Mutating a minibinder against a Shewanella hydrogenase chaperone

The target is a HypC/HybG/HupF family hydrogenase formation chaperone from Shewanella.

Target sequence: MCLSIPSKVVELHPDEQAVTVDTMGVKRKVSSHLLAEPLALDDYVLIHIGFVMNKIDKADAMESLALYKEIVSKLEQQEREA

Starting binder: SARRRLRALLWFFRQLLRVVREDPDEDDPEVNREIEDFVKEMLRELEEAEQSGEIEETADRVFKRLLRFMKKHRKAMSKMLSKMMKAAQ

This is the structural model for those sequences.
Amino acid sequence: MCLSIPSKVVELHPDEQAVTVDTMGVKRKVSSHLLAEPLALDDYVLIHIGFVMNKIDKADAMESLALYKEIVSKLEQQEREA
Amino acid sequence: SARRRLRALLWFFRQLLRVVREDPDEDDPEVNREIEDFVKEMLRELEEAEQSGEIEETADRVFKRLLRFMKKHRKAMSKMLSKMMKAAQ
Repeated sequence: MCLSIPSKVVELHPDEQAVTVDTMGVKRKVSSHLLAEPLALDDYVLIHIGFVMNKIDKADAMESLALYKEIVSKLEQQEREA
Repeated sequence: SARRRLRALLWFFRQLLRVVREDPDEDDPEVNREIEDFVKEMLRELEEAEQSGEIEETADRVFKRLLRFMKKHRKAMSKMLSKMMKAAQ
């Protein structure tokens, strides 16, 4: 399954061709060796099985993450009201 | 913006479609068809709005329909959202 939730670059490891990403509070190191363009702190990326696939627009990434959180929050509210 | 929210909804339903097809609910197989049919209908409406320009109204309507669908299928949707998050880790 393709990893599709936007992840924020929080640390660069150029000597290892890797970055640390933060995906909704969970941090992990992933390889960036397949990406042809440079990464910087606070870039948003999509990841596939431990590899950075591509950069994505920051504002779009933030809106998608906000929407996901809103949906989860509404589901939790529905469970409390049931 | 309304257009960015519509793109976020497109993103969400595309991910949900992938999850229901690739990692379906094994406890209630019938619900997988219902989720897939619902997601396809929402994607069609969102994609049409992207071209027709009825962005804000469509996004609001689709989100409200999503909330109703989640009430009807709370357990299945909770599992699908968890699968989306697990794939990110």

All structures and effects here are computed rather than measured, with each outcome drawn from a comparison of predicted interfaces.

The first candidate, R18A/E36A/S78R/M85L, is a better predicted binder than the start and becomes the baseline. The binder's Ser78 only grazes target Leu75 and Glu79, whereas the longer Arg78 lies against the leucine and forms a salt bridge with the glutamate. Binder Leu85 keeps the methionine's contacts with target Ile5 and Met24 but loses Tyr68, and neither new alanine has a steady partner. The charge pair is a plausible contributor, though no mutation is isolated.

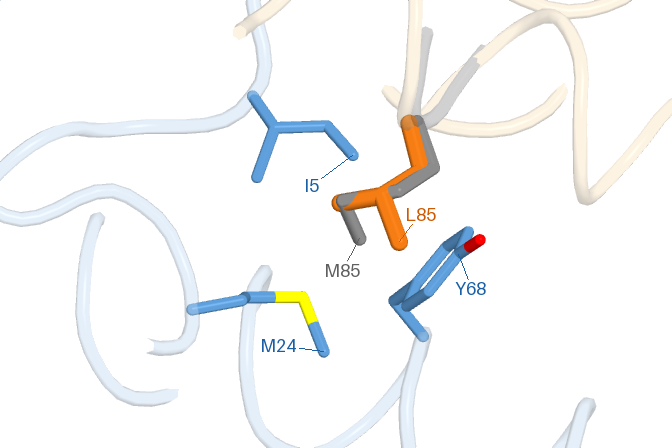
M85L beside target Ile5, Met24 and Tyr68, with the old side chain gray, the new one orange and target residues blue. Dashes in these pictures mark polar contacts in a single prediction; some don't hold up in repeat predictions, and the text doesn't count them.

D37E is predicted to be tolerated, with no real change, so the baseline stays. Binder position 37, on helix 2, makes no lasting target contact with either acid, and the charge is conserved.

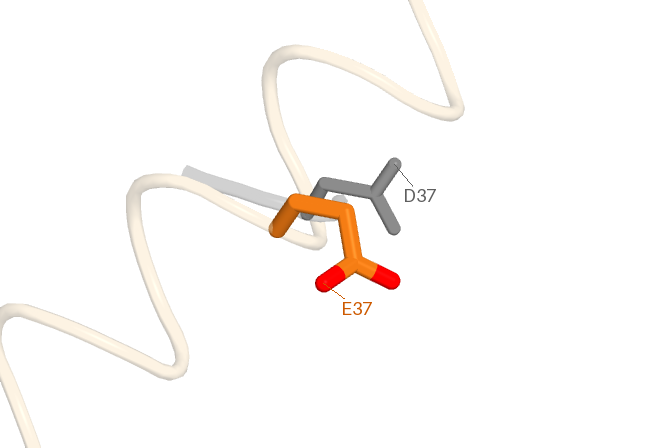
D37E, with no target residue near enough to draw.

L9F/A59N/A87I is a poorer predicted binder. Binder Phe9 meets target Leu67 as the leucine does, while binder Phe63 shifts from that residue to target Lys74. Neither Asn59 nor Ile87 engages the target steadily, and binder Gln89 loses its hydrogen bond to the backbone of target Thr23. These shifts identify no clear culprit.

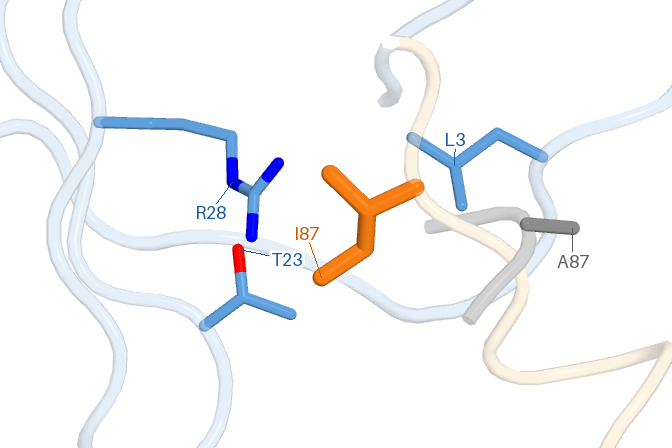
A87I with target Leu3, Thr23 and Arg28.

R5Q/L9G/R74E is predicted to be severely damaging. The binder can no longer be placed reliably, so only the old contacts offer clues. In the baseline, binder Arg5 pairs with target Glu70, Leu9 covers target Leu67, and Arg74 lies along target Leu75, Gln78 and Glu79. Glycine could both remove packing and loosen helix 1, while a glutamate might be repelled by target Glu79.

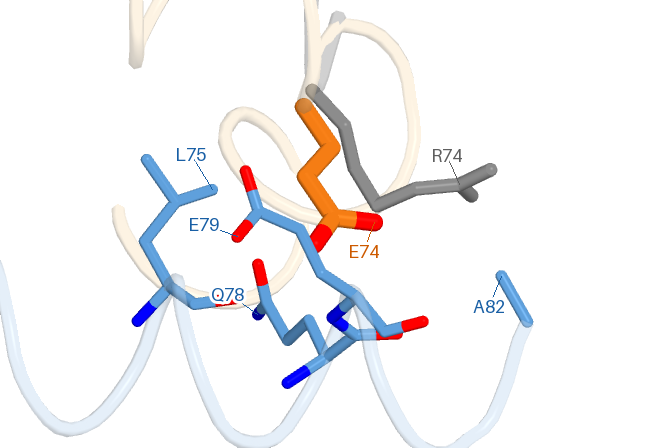
R74E laid onto the earlier design's pose, with target Leu75, Gln78, Glu79 and Ala82.

With R4K/W11F/A18Q/K71R, predicted binding is about level, and the baseline is unchanged. Binder Lys4 preserves the salt bridge to target Asp60. Phe11 lacks the indole NH and loses the hydrogen bond to the backbone of target Ser4, but stays against Pro6 and Ser64 and reaches Leu46. Binder Gln18 picks up target Cys2 and Leu3, and Arg71 pairs with target Glu81, so gains and losses may cancel.

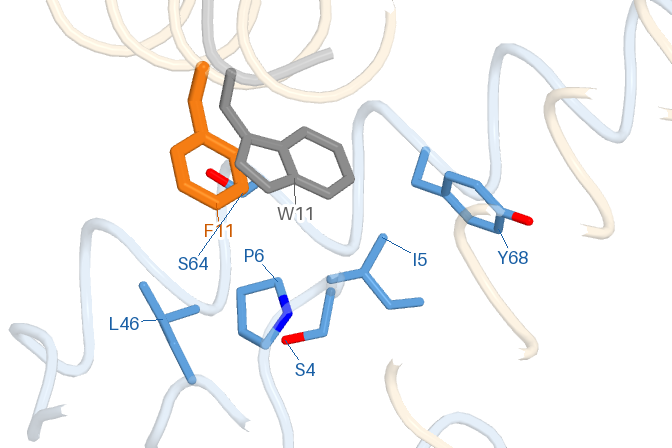
W11F among target Ser4, Ile5, Pro6, Leu46, Ser64 and Tyr68.

A18Q/L67D/R74I/A87I is predicted to be tolerated but is not carried forward. Binder Gln18 hydrogen-bonds to the backbone of target Met1 and Leu3. Binder Asp67 trades packing against target Lys74 for another hydrogen bond to Gln78, Ile74 lets go of target Leu75, and Ile87 only brushes the target. New polar contacts may offset the lost packing.

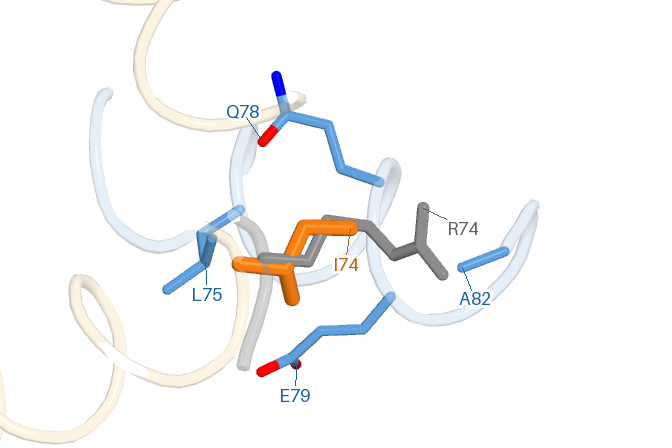
R74I with target Leu75, Gln78, Glu79 and Ala82.

E22I/R78S/A88V gives a poorer predicted binder. Binder Ile22 gains target Leu3, and Val88 adds target Ser4 and Thr23. However, returning to Ser78 removes the salt bridge to target Glu79, and binder Gln89 comes away from target Thr23, perhaps displaced by the valine. Either loss could outweigh the added packing.

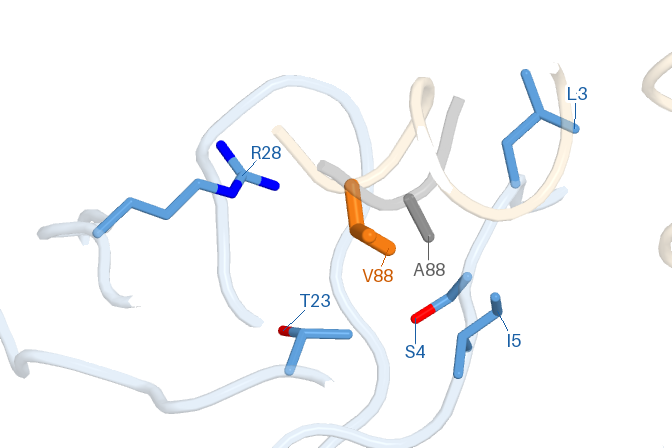
A88V with target Leu3, Ser4, Ile5, Thr23 and Arg28.

The single mutation M70Q is predicted to be neutral, and the baseline keeps methionine. Binder Met70 rests against target Ile71, Leu75 and Gln78. Glutamine, similar in length, retains Leu75 and hydrogen-bonds to Gln78 and the Ile71 backbone, suggesting that a polar group is acceptable here when it finds partners.

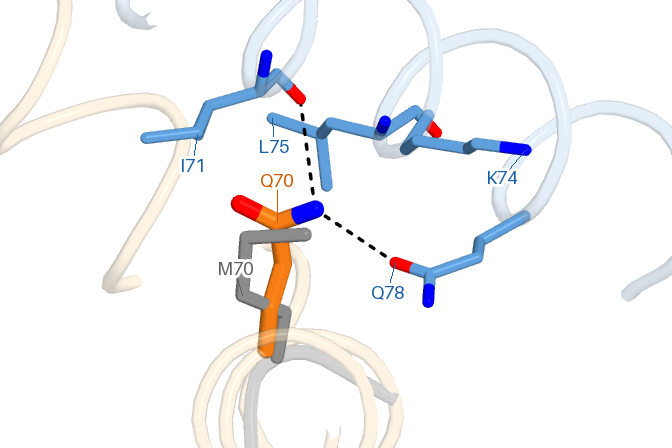
M70Q with target Ile71, Lys74, Leu75 and Gln78.

A8T/L67V/A87V is predicted to be damaging. Binder Thr8 adds target Ser64 to the alanine's contacts with Glu63 and Leu67, binder Val67 keeps its predecessor's partners, and Val87 makes only glancing contact. Elsewhere, binder Arg4 loses packing against target Ala59 and Asp60, and Trp11 its hydrogen bond to target Ser4. All three new residues are beta-branched, which helices tend to disfavor, and Thr8 may also nudge helix 1 out of position.

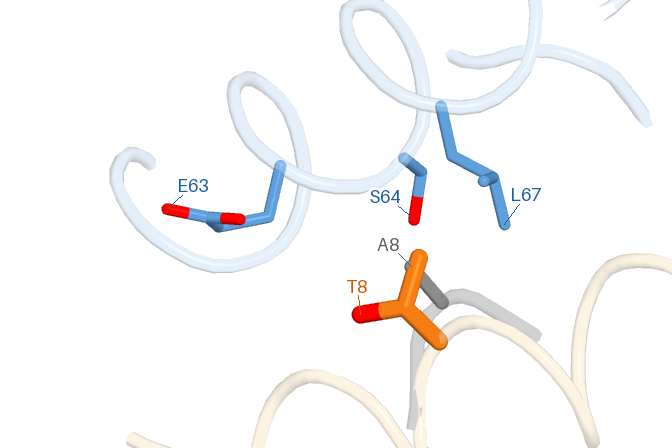
A8T with target Glu63, Ser64 and Leu67.

The candidate R5N/L9M/R74F is a poorer predicted binder than the baseline. Binder position 5 exchanges its salt bridge with target Glu70 for a hydrogen bond to Glu63. Met9 still covers target Leu67, while Phe74 retains only target Glu79, and binder Gln89 loses target Thr23. Removing two positive charges opposite an acidic helix may be the cost.

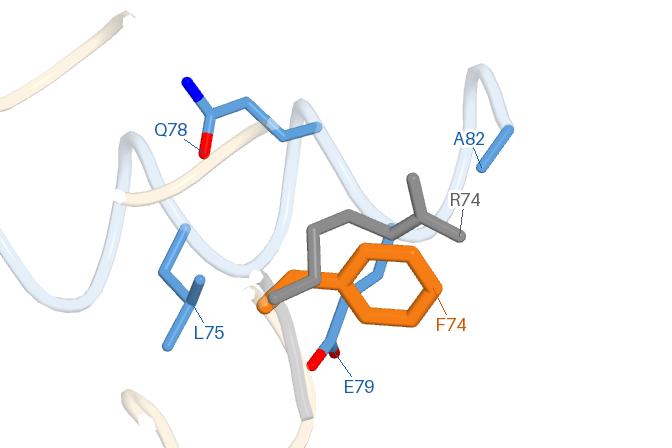
R74F with target Leu75, Gln78, Glu79 and Ala82.

A8H/L9V/A87N/A88M is a far poorer predicted binder, and it yields no trustworthy arrangement of the complex. In the baseline, binder Ala8 sits against target Glu63 and Leu67, Leu9 against the same leucine, and Ala88 against target Ile5. Histidine may be too bulky for position 8, but its effect cannot be separated from the others.

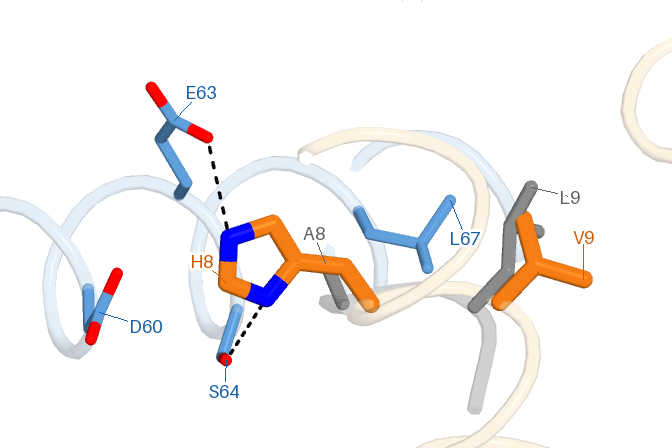
A8H/L9V with target Asp60, Glu63, Ser64 and Leu67.

A18G/F63Y/R78T is predicted to be tolerated, leaving the baseline in place. Binder Tyr63 keeps the ring's contacts with target Leu67 and Glu70 and adds a hydrogen bond to that glutamate. Thr78 gives up the salt bridge to target Glu79, binder Arg5 gains one to target Glu63, and Gly18 has no steady partner. The Arg78 bridge thus seems dispensable, at least when other polar contacts appear.

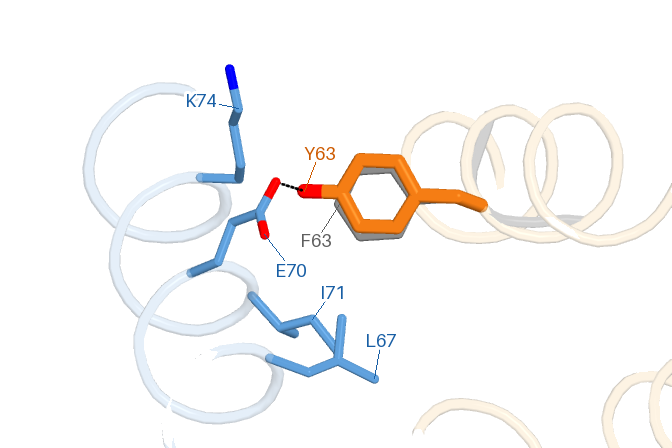
F63Y with target Leu67, Glu70, Ile71 and Lys74.

R74A alone makes little predicted difference and is not kept. Alanine gives up most of binder Arg74's contact with target Leu75, Gln78 and Glu79, while binder Arg78 finds a salt bridge to target Glu76. Since this arginine can be spared, the earlier losses involving position 74 more likely reflect the particular replacements or the accompanying mutations.

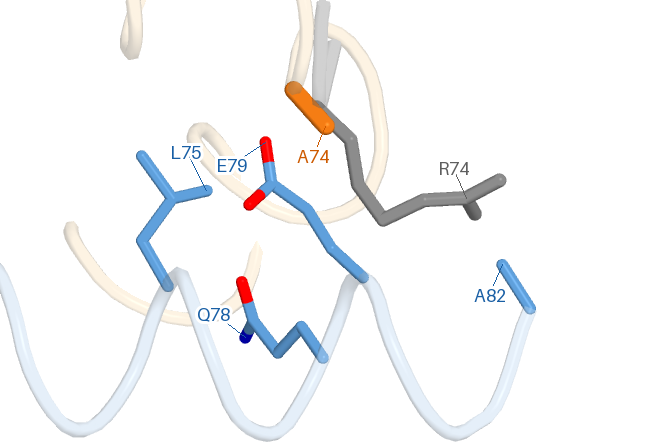
R74A with target Leu75, Gln78, Glu79 and Ala82.

R4Y/F12L/A88E is predicted to be highly damaging, with the binder's placement too uncertain to read contacts from. The mutations remove the charge that pairs binder Arg4 with target Asp60, shrink the group that Phe12 presents to target Ile71, and put an acid where Ala88 meets the target's nonpolar Ile5. Any of these could contribute.

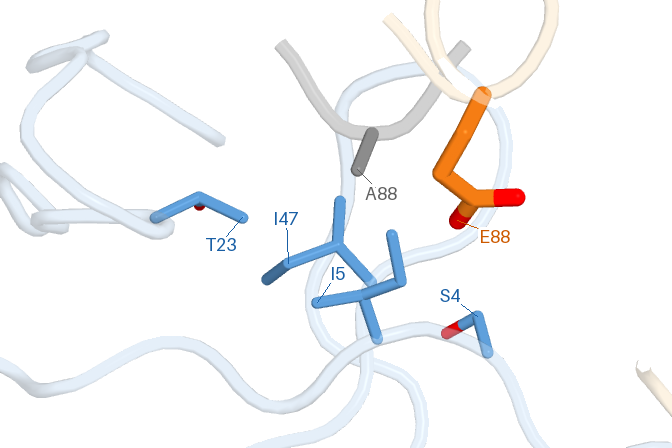
A88E with target Ser4, Ile5, Thr23 and Ile47.

F12M/Q15S/M70K/Q89Y makes a much poorer predicted binder, again without a dependable model of the complex. In the baseline, binder Phe12 and Met70 both cover target Ile71, while Gln15 and Gln89 hydrogen-bond to the target backbone at Ser4 and Thr23. Disturbing the hydrophobic center and both polar contacts together may be too much. Phe12 changes here and in the previous candidate, which makes it a suspect.

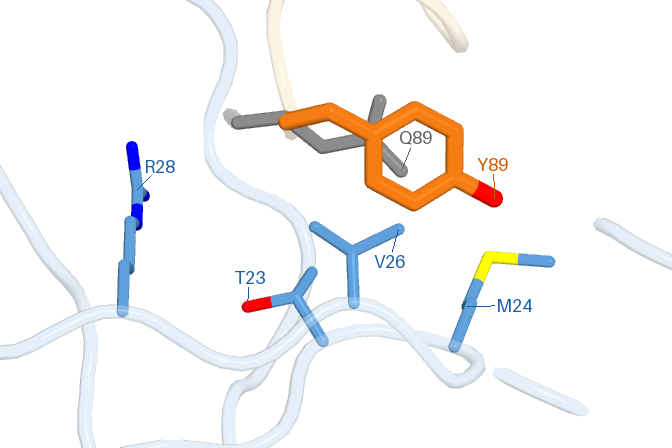
Q89Y with target Thr23, Met24, Val26 and Arg28.

On its own, L9F is predicted to be tolerated, and the baseline stands. Binder Phe9 keeps the contact with target Leu67, and binder Phe63 again moves off that residue onto target Lys74. This looks like an even exchange, so L9F alone seems not to explain the result of L9F/A59N/A87I.

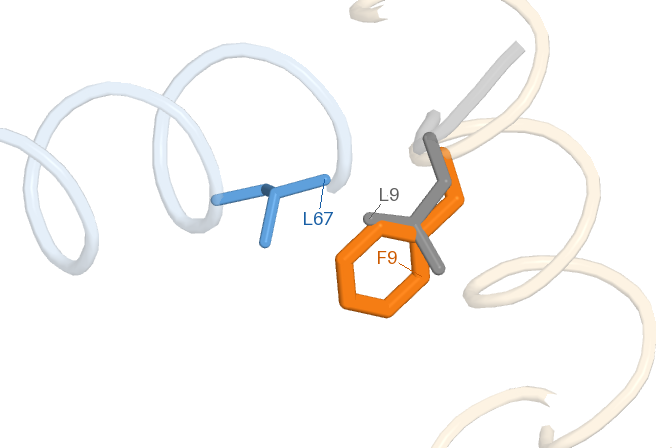
L9F with target Leu67.

L9F/W11M/N32D is predicted to be advantageous and becomes the new baseline. Binder Phe9 behaves as before, and Asp32 has no steady target contact. Met11 keeps only target Pro6 from the tryptophan's broad footprint, while binder Ala88 gains packing and a backbone hydrogen bond with target Thr23. As L9F alone is neutral, the gain presumably involves W11M, N32D or the combination. A flexible methionine may let the binder settle differently, but the contacts offer no clear explanation.

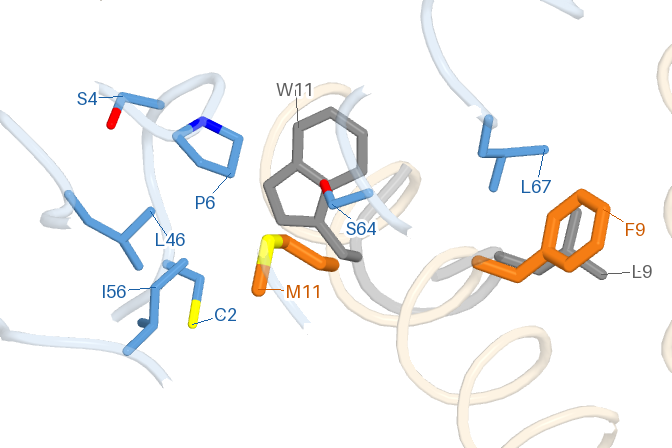
W11M/L9F with target Cys2, Ser4, Pro6, Leu46, Ile56, Ser64 and Leu67.

A87I on this background is a better predicted binder and is carried forward. Binder Ile87 keeps the backbone hydrogen bond to target Arg28 and adds packing against Cys2, Leu3 and Ser4. Binder Glu22 also engages target Met1, and Met11 reaches target Leu46, although Leu85 loses target Met24. The larger nonpolar side chain probably helps enclose the target's N-terminus. Earlier candidates with Ile87 lack this packing, so the benefit appears to depend on context.

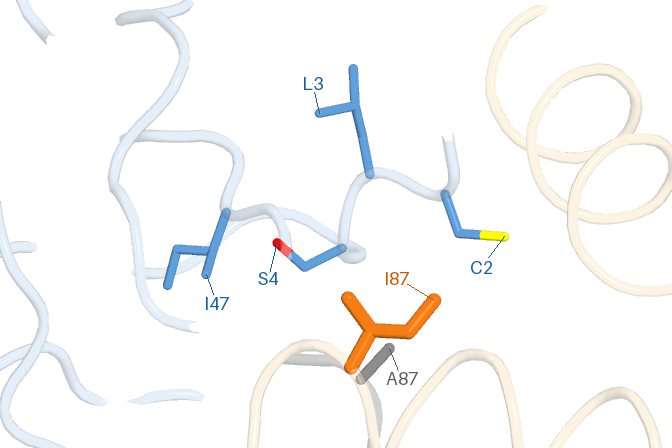
A87I with target Cys2, Leu3, Ser4 and Ile47.

A36E/E50Q/K71R/I87A is predicted to be damaging. Binder positions 36 and 50 have no steady target contact before or after, and Arg71 adds a salt bridge to target Glu81. Ala87 gives up the packing against target Cys2, Leu3 and Ser4, and binder Ala18 and Glu22 also lose target Cys2. Given the isolated gain from A87I, its reversal is the likeliest cause.

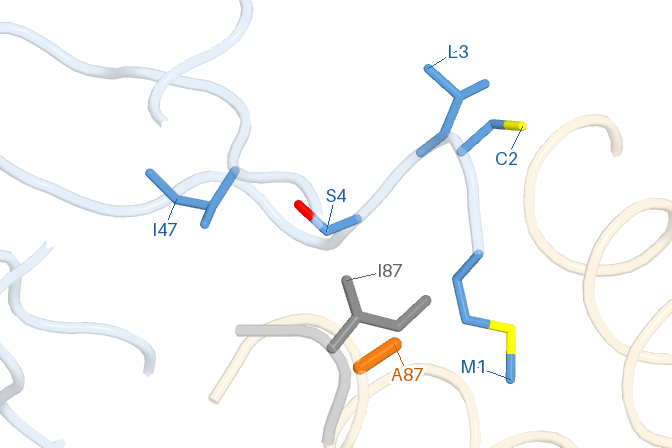
I87A with target Met1, Cys2, Leu3, Ser4 and Ile47.

The best design overall carries L9F/W11M/R18A/N32D/E36A/S78R/M85L/A87I. It is a far better predicted binder than the start, and its interface is modelled with confidence.

Final sequence: SARRRLRAFLMFFRQLLAVVREDPDEDDPEVDREIADFVKEMLRELEEAEQSGEIEETADRVFKRLLRFMKKHRKAMRKMLSKMLKIAQ

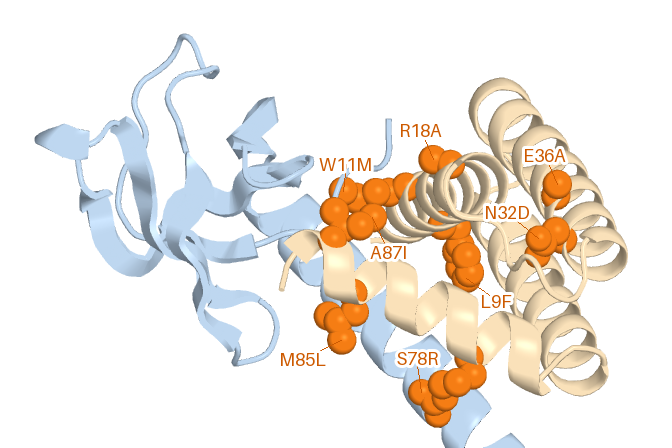
The whole final complex, with the target pale blue, the binder pale orange and side chains that differ from the start as orange spheres.

Against this target, the predictions favor a nonpolar face over the helical stripe formed by target Leu67, Ile71 and Leu75. The binder supplies it with a small Ala8, leucine or phenylalanine at position 9, Phe12, Leu66, Met70 and Leu81, with an aromatic ring alongside at 63. Around that face they favor positive charges opposite the target's acids: binder Arg4 and Arg7 at Asp60, Arg5 at Glu70, and Arg78 at Glu79. Lysine can serve at binder position 4, and glutamine at 70 or alanine at 74 is tolerated.

At the target's N-terminal loop, the predictions favor isoleucine at binder position 87, the only gain traced to a single mutation, in a design that has methionine at 11. Binder Gln15, Glu22 and Gln89 add hydrogen bonds to the target backbone at Leu3, Met1 and Thr23.

They disfavor candidates that enlarge binder Ala8, put glycine or valine at 9, replace Phe12, remove the positive charge at 4 or 5, or enlarge Ala88, though each of these warnings rests on combined mutations. Extra contacts at the rim, such as a salt bridge to target Glu81, come with no predicted gain in the combinations tried.